# Tuning a minibinder against an McjB C-terminal domain protein

The target was an actinomycete protein containing a microcin J25-processing protein McjB C-terminal domain. Its site combined helices, strands and loops, with hydrophobic side chains lying among arginines and histidines.

Target sequence: MSQVLETGGARPPFGRRLAALAAVAAARLVARLPPRRIRAVLRLVSRGARPATRAEALRARQDVTATSTLCAGRHCLQRSLATALLCRTGGSWPTWCSGVRTSPFAAHAWVEAEGDRVGEPEDTAVYRAMVRVPPPGGRGGG

Starting minibinder, 64 residues: PKEELKKILKNADKYSKKEIIEIFLEYAKIPDEAEIVYFIEEVSDFNLSFLREILKEFVKLLLQ

A model of the two together, with the target as the first chain:
């Protein structure tokens, strides 16, 4: 039994590993779309989700990289998409981002939660985001 | 040269993936062979439409 002493909502019947596999498979398909369609799909999928916490997004990223060797390596687009999709299966959404830097030139994709880039080296702050899909806005009460 | 970069930006949606990679290698000033290999492997993850948007952003930043 991998259940720990945590309390919370219902656990998936087939566990976290099944959800991670599904997210990885879905991310491979979504990554084939043009950026405009990726943004549209992610905006649709994220509807109704609450913002992910830093811990939720980090755990999702770790689960994705444990499930897929491609996501553990150099495939940042698939990894970031799978991370966001896995968060969605748990009811949350991190900000999904893709962007560039100039010195030296590189392109990257990542997720953010609570204002932080999740699971990335500190120097990823030099990337300028060209696509962002944040969690849907909420209404603030008093 | 700014004129060549402006031409690249104007025609960005017409380039093939191979041509986009060649433009990156020419203008990105990647310092060594290990970084070039890493760059090629990372950009191979992006489809053509995504690479065209990345190229536009890259060229805009160079023109600043």
């Amino acid at each position: 039994m991998s259940q720990v002493l945590e309390t919370g909502g219902a656990r998936p019947p087939f566990g976290r590993r099944l959800a991670a596999l599904a997210a990885v498979a879905a991310a491979r398909l979504v990554a084939r779309l043009p950026p405009r369609r990726i943004r549209a799909v992610l905006r649709l999928v994220s509807r109704g989700a609450r913002p992910a916490t830093r811990a939720e997004a980090l755990r999702a990223r770790q689960d994705v990289t444990a499930t897929s060797t491609l996501c553990a390596g150099r495939h940042c687009l698939q990894r970031s998409l799978a991370t966001a999709l896995l968060c969605r299966t748990g009811g949350s959404w991190p900000t999904w981002c893709s962007g560039v830097r100039t010195s030296p030139f590189a392109a990257h994709a990542w997720v953010e939660a609570e204002g932080d880039r999740v699971g990335e080296p500190e120097d990823t702050a030099v990337y300028r985001a060209m696509v962002r899909v944040p969690p849907p806005g909420g209404r603030g009460g008093g | 040269p700014k004129e060549e970069l402006k031409k690249i930006l104007k025609n960005a949606d017409k380039y093939s993936k191979k041509e986009i990679i060649e433009i990156f290698l020419e203008y990105a000033k990647i310092p060594d062979e290990a970084e070039i290999v890493y760059f090629i492997e990372e950009v191979s993850d992006f489809n053509l439409s995504f690479l065209r948007e990345i190229l536009k952003e890259f060229v805009k930043l160079l023109l600043q």

All structures and outcomes here were computed, and no verdict on interface quality has been checked by experiment. Mutated residues always belong to the binder, and the partners they touch belong to the target.

## Design 1

Three mutations came together: Lys29 to Tyr, Asn47 to Leu and Ile54 to His. In the binder's loops, Lys29 had grazed target Pro104, and Asn47 had hydrogen-bonded to the backbone of Ala31, Arg32 and Leu33. Ile54, on helix 4, had rested against Phe105, Ala107 and Met130.

This was a poorer predicted binder than the start and could not be placed reliably on the target. Leucine cannot make asparagine's side-chain hydrogen bonds, and histidine brings polarity to a greasy patch, so either may have contributed.

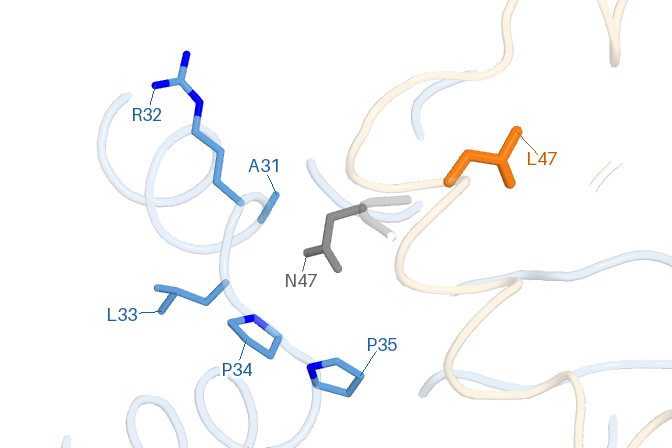
Asn47 to Leu overlaid on the earlier pose, with the old side chain gray, the new one orange and target Ala31 through Pro35 blue. Only one of the repeated predictions is pictured each time, with dashes for its possible hydrogen bonds; the description keeps to bonds found in a majority of the models.

## Design 2

Glu42 to Asn changed a helix 3 residue that had hydrogen-bonded to target His108. The mutation was predicted to be damaging, and the binding geometry became uncertain. Asparagine is shorter and uncharged, so it may have lacked the reach or the charge to suit this spot.

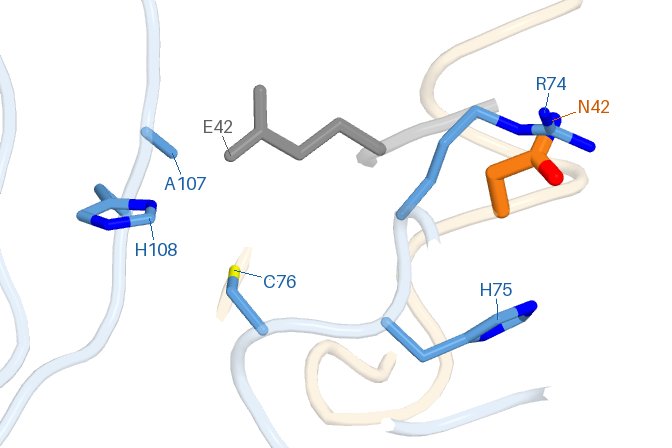
Glu42 to Asn overlaid on the earlier pose, near target Arg74, His75 and His108.

## Design 3

On helix 4, Ser49 to Glu replaced a small residue lying against target Pro34. The result was a poorer predicted binder, with no dependable model of its contacts. A long, charged side chain may be hard to fit so near the proline ring.

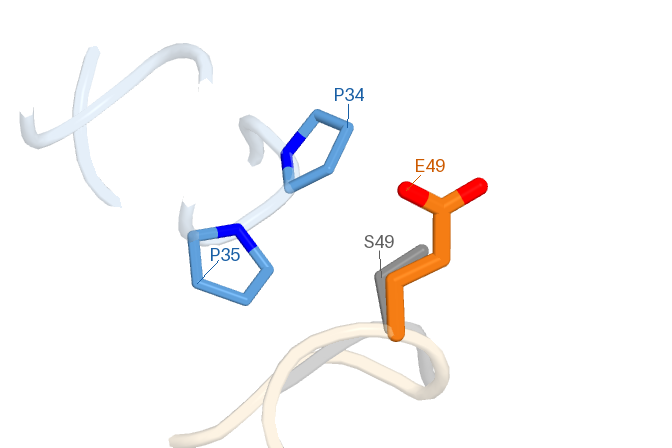
Ser49 to Glu beside target Pro34 and Pro35.

## Design 4

This design combined Asn47 to Tyr, Ile54 to Trp and Glu57 to Val. Asn47 had bonded to the target backbone, and Ile54 had touched Phe105, Ala107 and Met130. Glu57, on helix 4, had lain against Val100 and Met130 while forming a salt bridge with Arg128.

The set was predicted to be severely damaging, and no clear binding mode emerged. Two bulky rings may have crowded the interface just as hydrogen bonds and a salt bridge were removed, but these effects could not be separated.

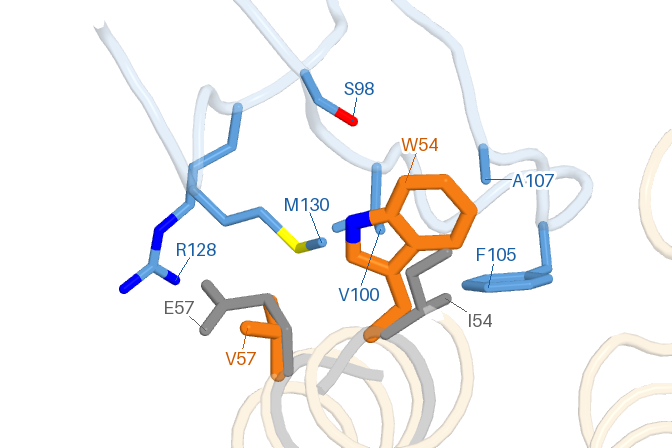
Ile54 to Trp and Glu57 to Val overlaid on the earlier pose, with target Val100, Phe105, Arg128 and Met130.

## Design 5

Phe24 to Glu, Tyr38 to Leu and Asn47 to Leu were made together. Phe24, on helix 2, had touched target Phe105, Tyr38 on helix 3 had leaned on Arg74, and Asn47 had held the backbone of Ala31 through Leu33.

The design was a far poorer predicted binder, and its position on the target was unresolved. Likely costs included a charge beside a hydrophobic ring, lost aromatic packing against arginine and the missing asparagine amide.

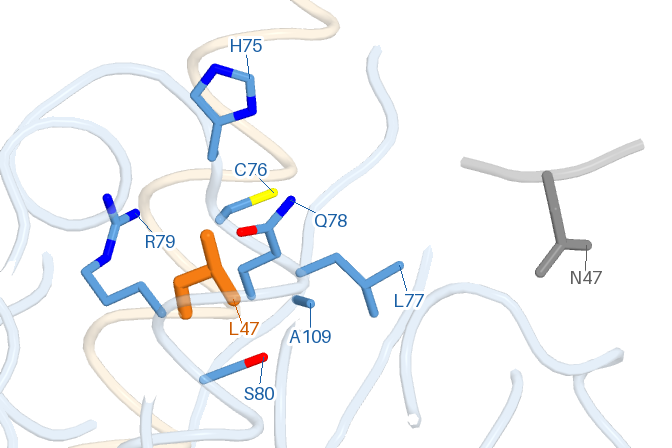
Asn47 to Leu overlaid on the earlier pose, with target His75 through Ser80 and Ala109.

## Design 6

Glu53 to Gln neutralized a helix 4 residue that had sat against target Pro35. It was predicted to be damaging, leaving no trustworthy docked structure. The old contact does not explain this, since glutamine is nearly the same shape, though negative charge may help near an arginine-rich site.

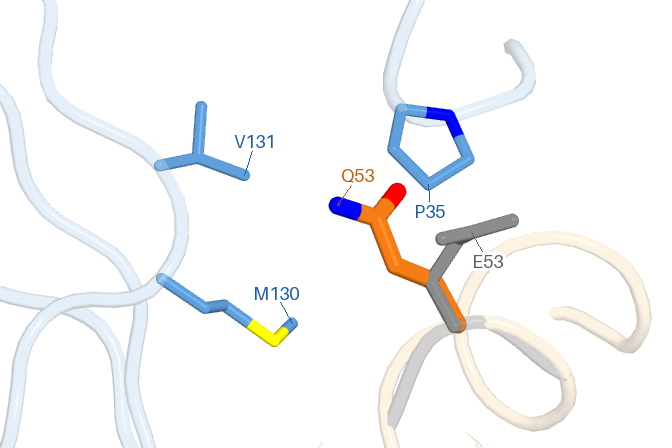
Glu53 to Gln near target Pro35, Met130 and Val131.

## Design 7

The mutations were Asp45 to Glu, Ile54 to Pro and Leu61 to Met. Asp45, on helix 3, had hydrogen-bonded to target His75, Gln78 and the backbone of Leu77. Along helix 4, Ile54 had met Phe105, Ala107 and Met130, and Leu61 had met Thr102 and Arg128.

Together they gave a poorer predicted binder whose contacts could not be assigned. Proline lacks a backbone NH and tends to break helices, making it a plausible culprit, but this design did not isolate it.

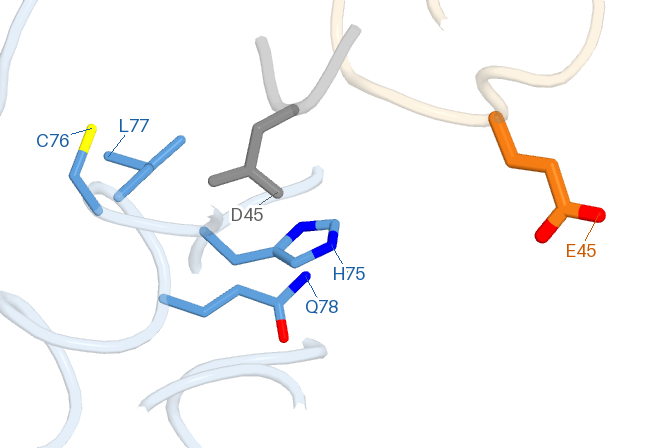
Asp45 to Glu overlaid on the earlier pose, with target His75 through Gln78.

## Design 8

Asp45 to Trp put a large ring in place of the carboxylate that had bonded to target His75, Leu77 and Gln78. The swap was predicted to be damaging, so the start remained the running best. No convincing complex was modelled, possibly because tryptophan cannot accept hydrogen bonds as a carboxylate does.

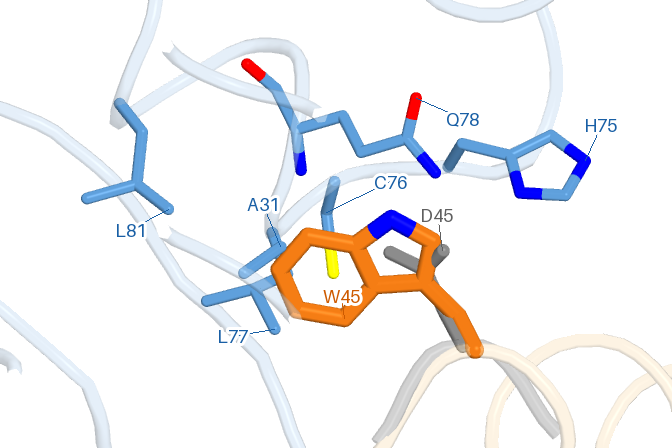
Asp45 to Trp overlaid on the earlier pose, with target Ala31, His75 through Gln78 and Leu81.

## Design 9

Ala28 to Ser, Glu35 to Gln and Glu57 to Phe were made together. Ala28, on helix 2, had touched target Phe105, while Glu35 on helix 3 had no consistent partner. Glu57 had contacted Val100 and Met130 and paired with Arg128.

The combination was predicted to be advantageous, and all three mutations passed into the new running best. Phe57 spread across target Val100, Arg128, Ala129 and Met130, and binder Glu53 also reached Met130. Ser28 still touched Phe105, and Gln35 still lacked a partner. Covering a largely nonpolar strand surface may have outweighed the lost salt bridge, although this design alone could not assign credit.

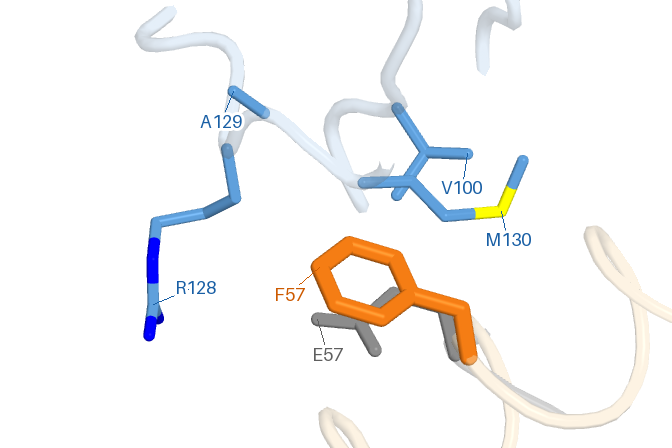
Glu57 to Phe with target Val100, Arg128, Ala129 and Met130.

## Design 10

This design introduced Lys29 to Phe, Asn47 to Met and Ser49 to Trp. Lys29 had no lasting target contact in the running best, Asn47 had bonded to the backbone of Ala31 through Leu33, and Ser49 had adjoined Pro34.

It was a much poorer predicted binder, without a well-defined placement. Lost hydrogen bonds and crowding at the proline were both plausible causes.

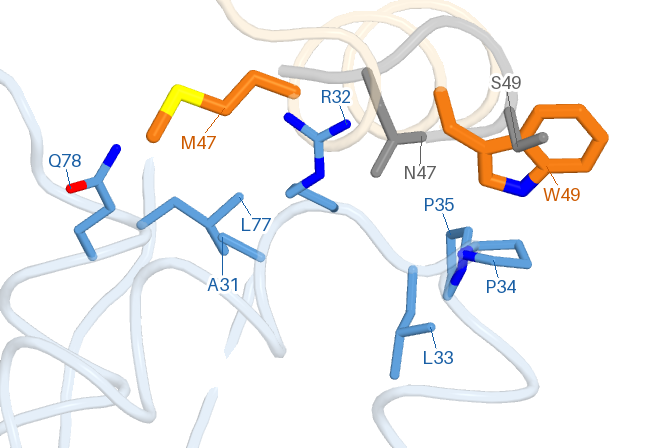
Asn47 to Met and Ser49 to Trp overlaid on the earlier pose, with target Ala31 through Pro35, Leu77 and Gln78.

## Design 11

Phe57 to Glu restored the original residue where the ring had covered target Val100, Arg128, Ala129 and Met130. The reversal was predicted to be highly damaging, and the docking became unreliable. Because binder Ser28 and Gln35 were still present, this pointed to Phe57 as the main source of the gain in design 9.

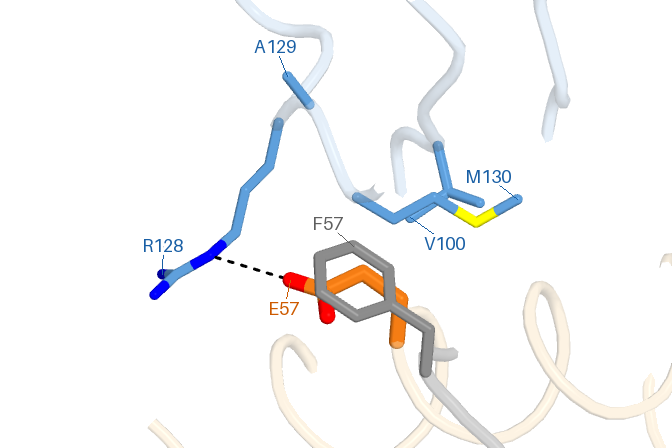
Phe57 to Glu with target Val100, Arg128, Ala129 and Met130.

## Design 12

Phe50 to Val shrank a helix 4 residue nestled among target Pro35, Ile38, Leu77, Trp96, Ser98 and Met130. A far poorer predicted binder resulted, with no settled orientation. Valine is hydrophobic too, but was probably too short to fill this pocket between the target's helices and strands.

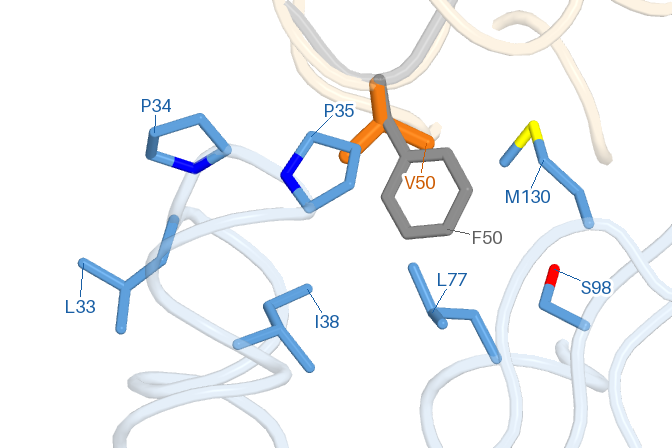
Phe50 to Val overlaid on the earlier pose, with target Pro35, Ile38, Leu77, Ser98 and Met130.

## Design 13

Phe24 to Ala was combined with Phe58 to Trp and Leu61 to Ser, both on helix 4. Phe24 had touched target Phe105, Phe58 had touched Thr102 and Phe105, and Leu61 had touched Thr102 and Arg128.

The set was predicted to be tolerated, about level with the running best, and was not carried forward. Trp58 kept its partners and added Val100 and a hydrogen bond to the Thr102 backbone. Ala24 still met Phe105, while Ser61 only brushed its neighbors.

Elsewhere, binder Ser28 traded packing against Phe105 for a bond to its backbone and contact with Pro104, Ile54 gained Val100, and Phe57 lost Ala129. Gains and losses seemingly cancelled.

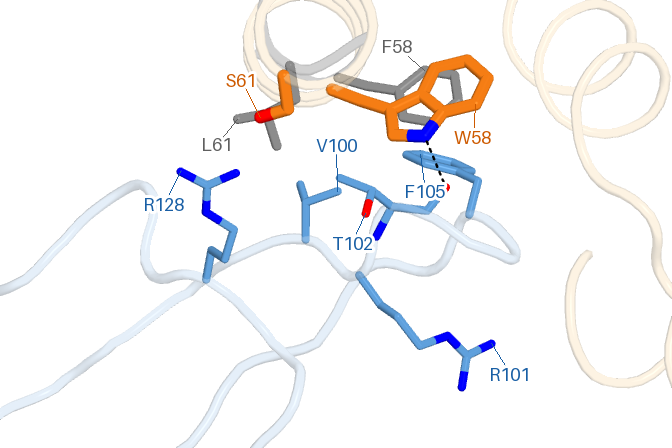
Phe58 to Trp and Leu61 to Ser with target Val100, Arg101, Thr102, Phe105 and Arg128.

## Design 14

Phe57 to Gln placed a neutral amide where the ring had met target Val100, Arg128, Ala129 and Met130. This was predicted to be strongly damaging, and no credible bound arrangement was found. Since glutamate and glutamine both fared badly, the problem was probably the missing hydrophobic surface more than charge.

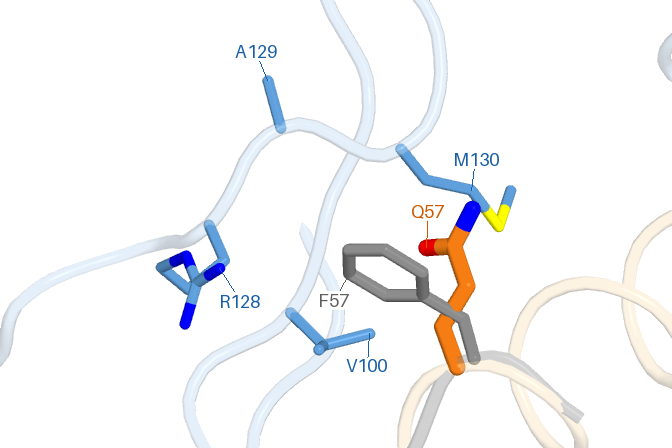
Phe57 to Gln overlaid on the earlier pose, with target Val100, Arg128, Ala129 and Met130.

## Design 15

Asp45 to Glu lengthened a helix 3 side chain by one methylene. In the running best, Asp45 had rested on target His75 and hydrogen-bonded to it.

The design was a far better predicted binder and became the running best. Glu45 lay against His75 and Leu77 and hydrogen-bonded to the backbone of Cys76, Leu77 and Gln78. The extra length probably let the carboxylate reach the free NH groups at the start of that target helix, a natural place for negative charge.

Binder Tyr27 also gained a backbone-to-backbone hydrogen bond with target Phe105, Ser28 lost its contact there, and binder Leu62 reached Thr102. In design 7, the accompanying mutations or the different background had presumably masked the value of Glu45.

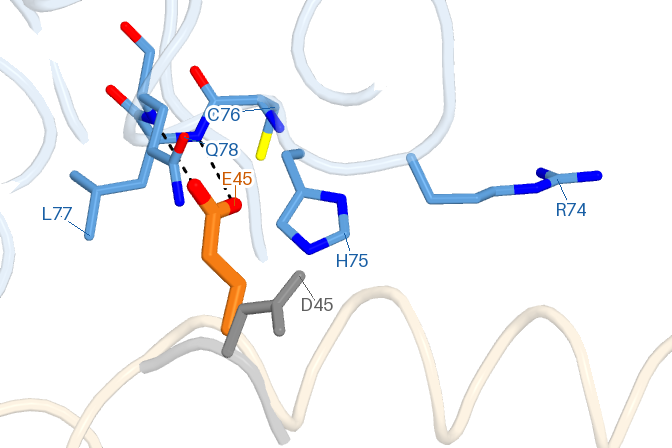
Asp45 to Glu with target Arg74 through Gln78.

## Design 16

Ile54 to Met exchanged the branched helix 4 residue touching target Phe105, Ala107 and Met130 for a more flexible one. It was predicted to be damaging and was not kept. Met54 retained Ala107 and Met130 but traded Phe105 for Val100, while binder Glu41 gained a salt bridge with target Arg74. Isoleucine's compact shape apparently suited this patch better.

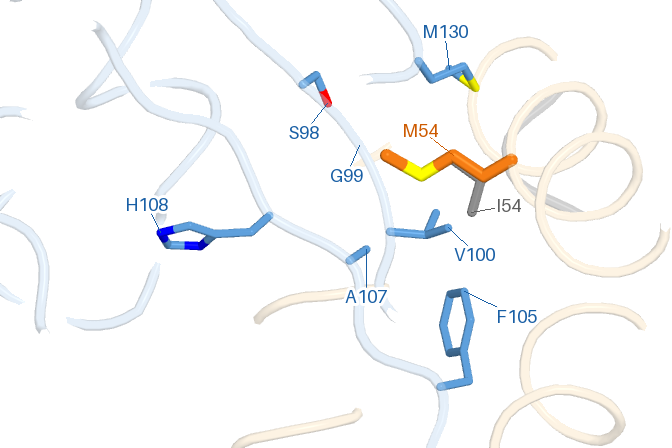
Ile54 to Met with target Val100, Phe105, Ala107 and Met130.

## What this target wants from a binder

The overall best was design 15, a far better predicted binder than the start, with a confidently modelled interface. It carried Ala28 to Ser, Glu35 to Gln, Asp45 to Glu and Glu57 to Phe.

Final sequence: PKEELKKILKNADKYSKKEIIEIFLEYSKIPDEAQIVYFIEEVSEFNLSFLREILKFFVKLLLQ

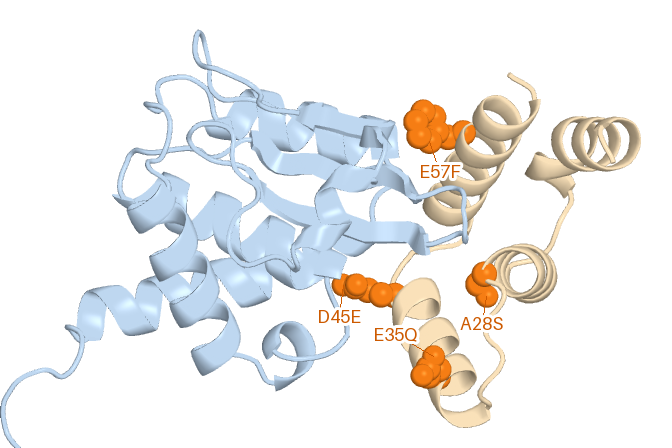
The whole final complex, with the target pale blue, the binder pale orange and side chains that differ from the start as orange spheres.

The predictions favored a well-fitted hydrophobic face on binder helix 4: a large ring at position 50 for the pocket by target Ile38 and Leu77, isoleucine at 54, and phenylalanine at 57 over Val100 and Met130. Binder Phe24, Phe39 and Phe58 gathered around target Phe105, a region that tolerated one combined reshaping.

They also favored polar side chains that reach the target's backbone, most clearly glutamate at binder position 45. Asn47 appeared to play a similar role, and every design replacing it fared worse, although it was never changed alone.

Among the other binder contacts, the predictions favored keeping Glu42, Ser49 and Glu53. They argued against tryptophan at 45, glutamate at 49, a small residue at 50, methionine at 54 and a polar side chain at 57.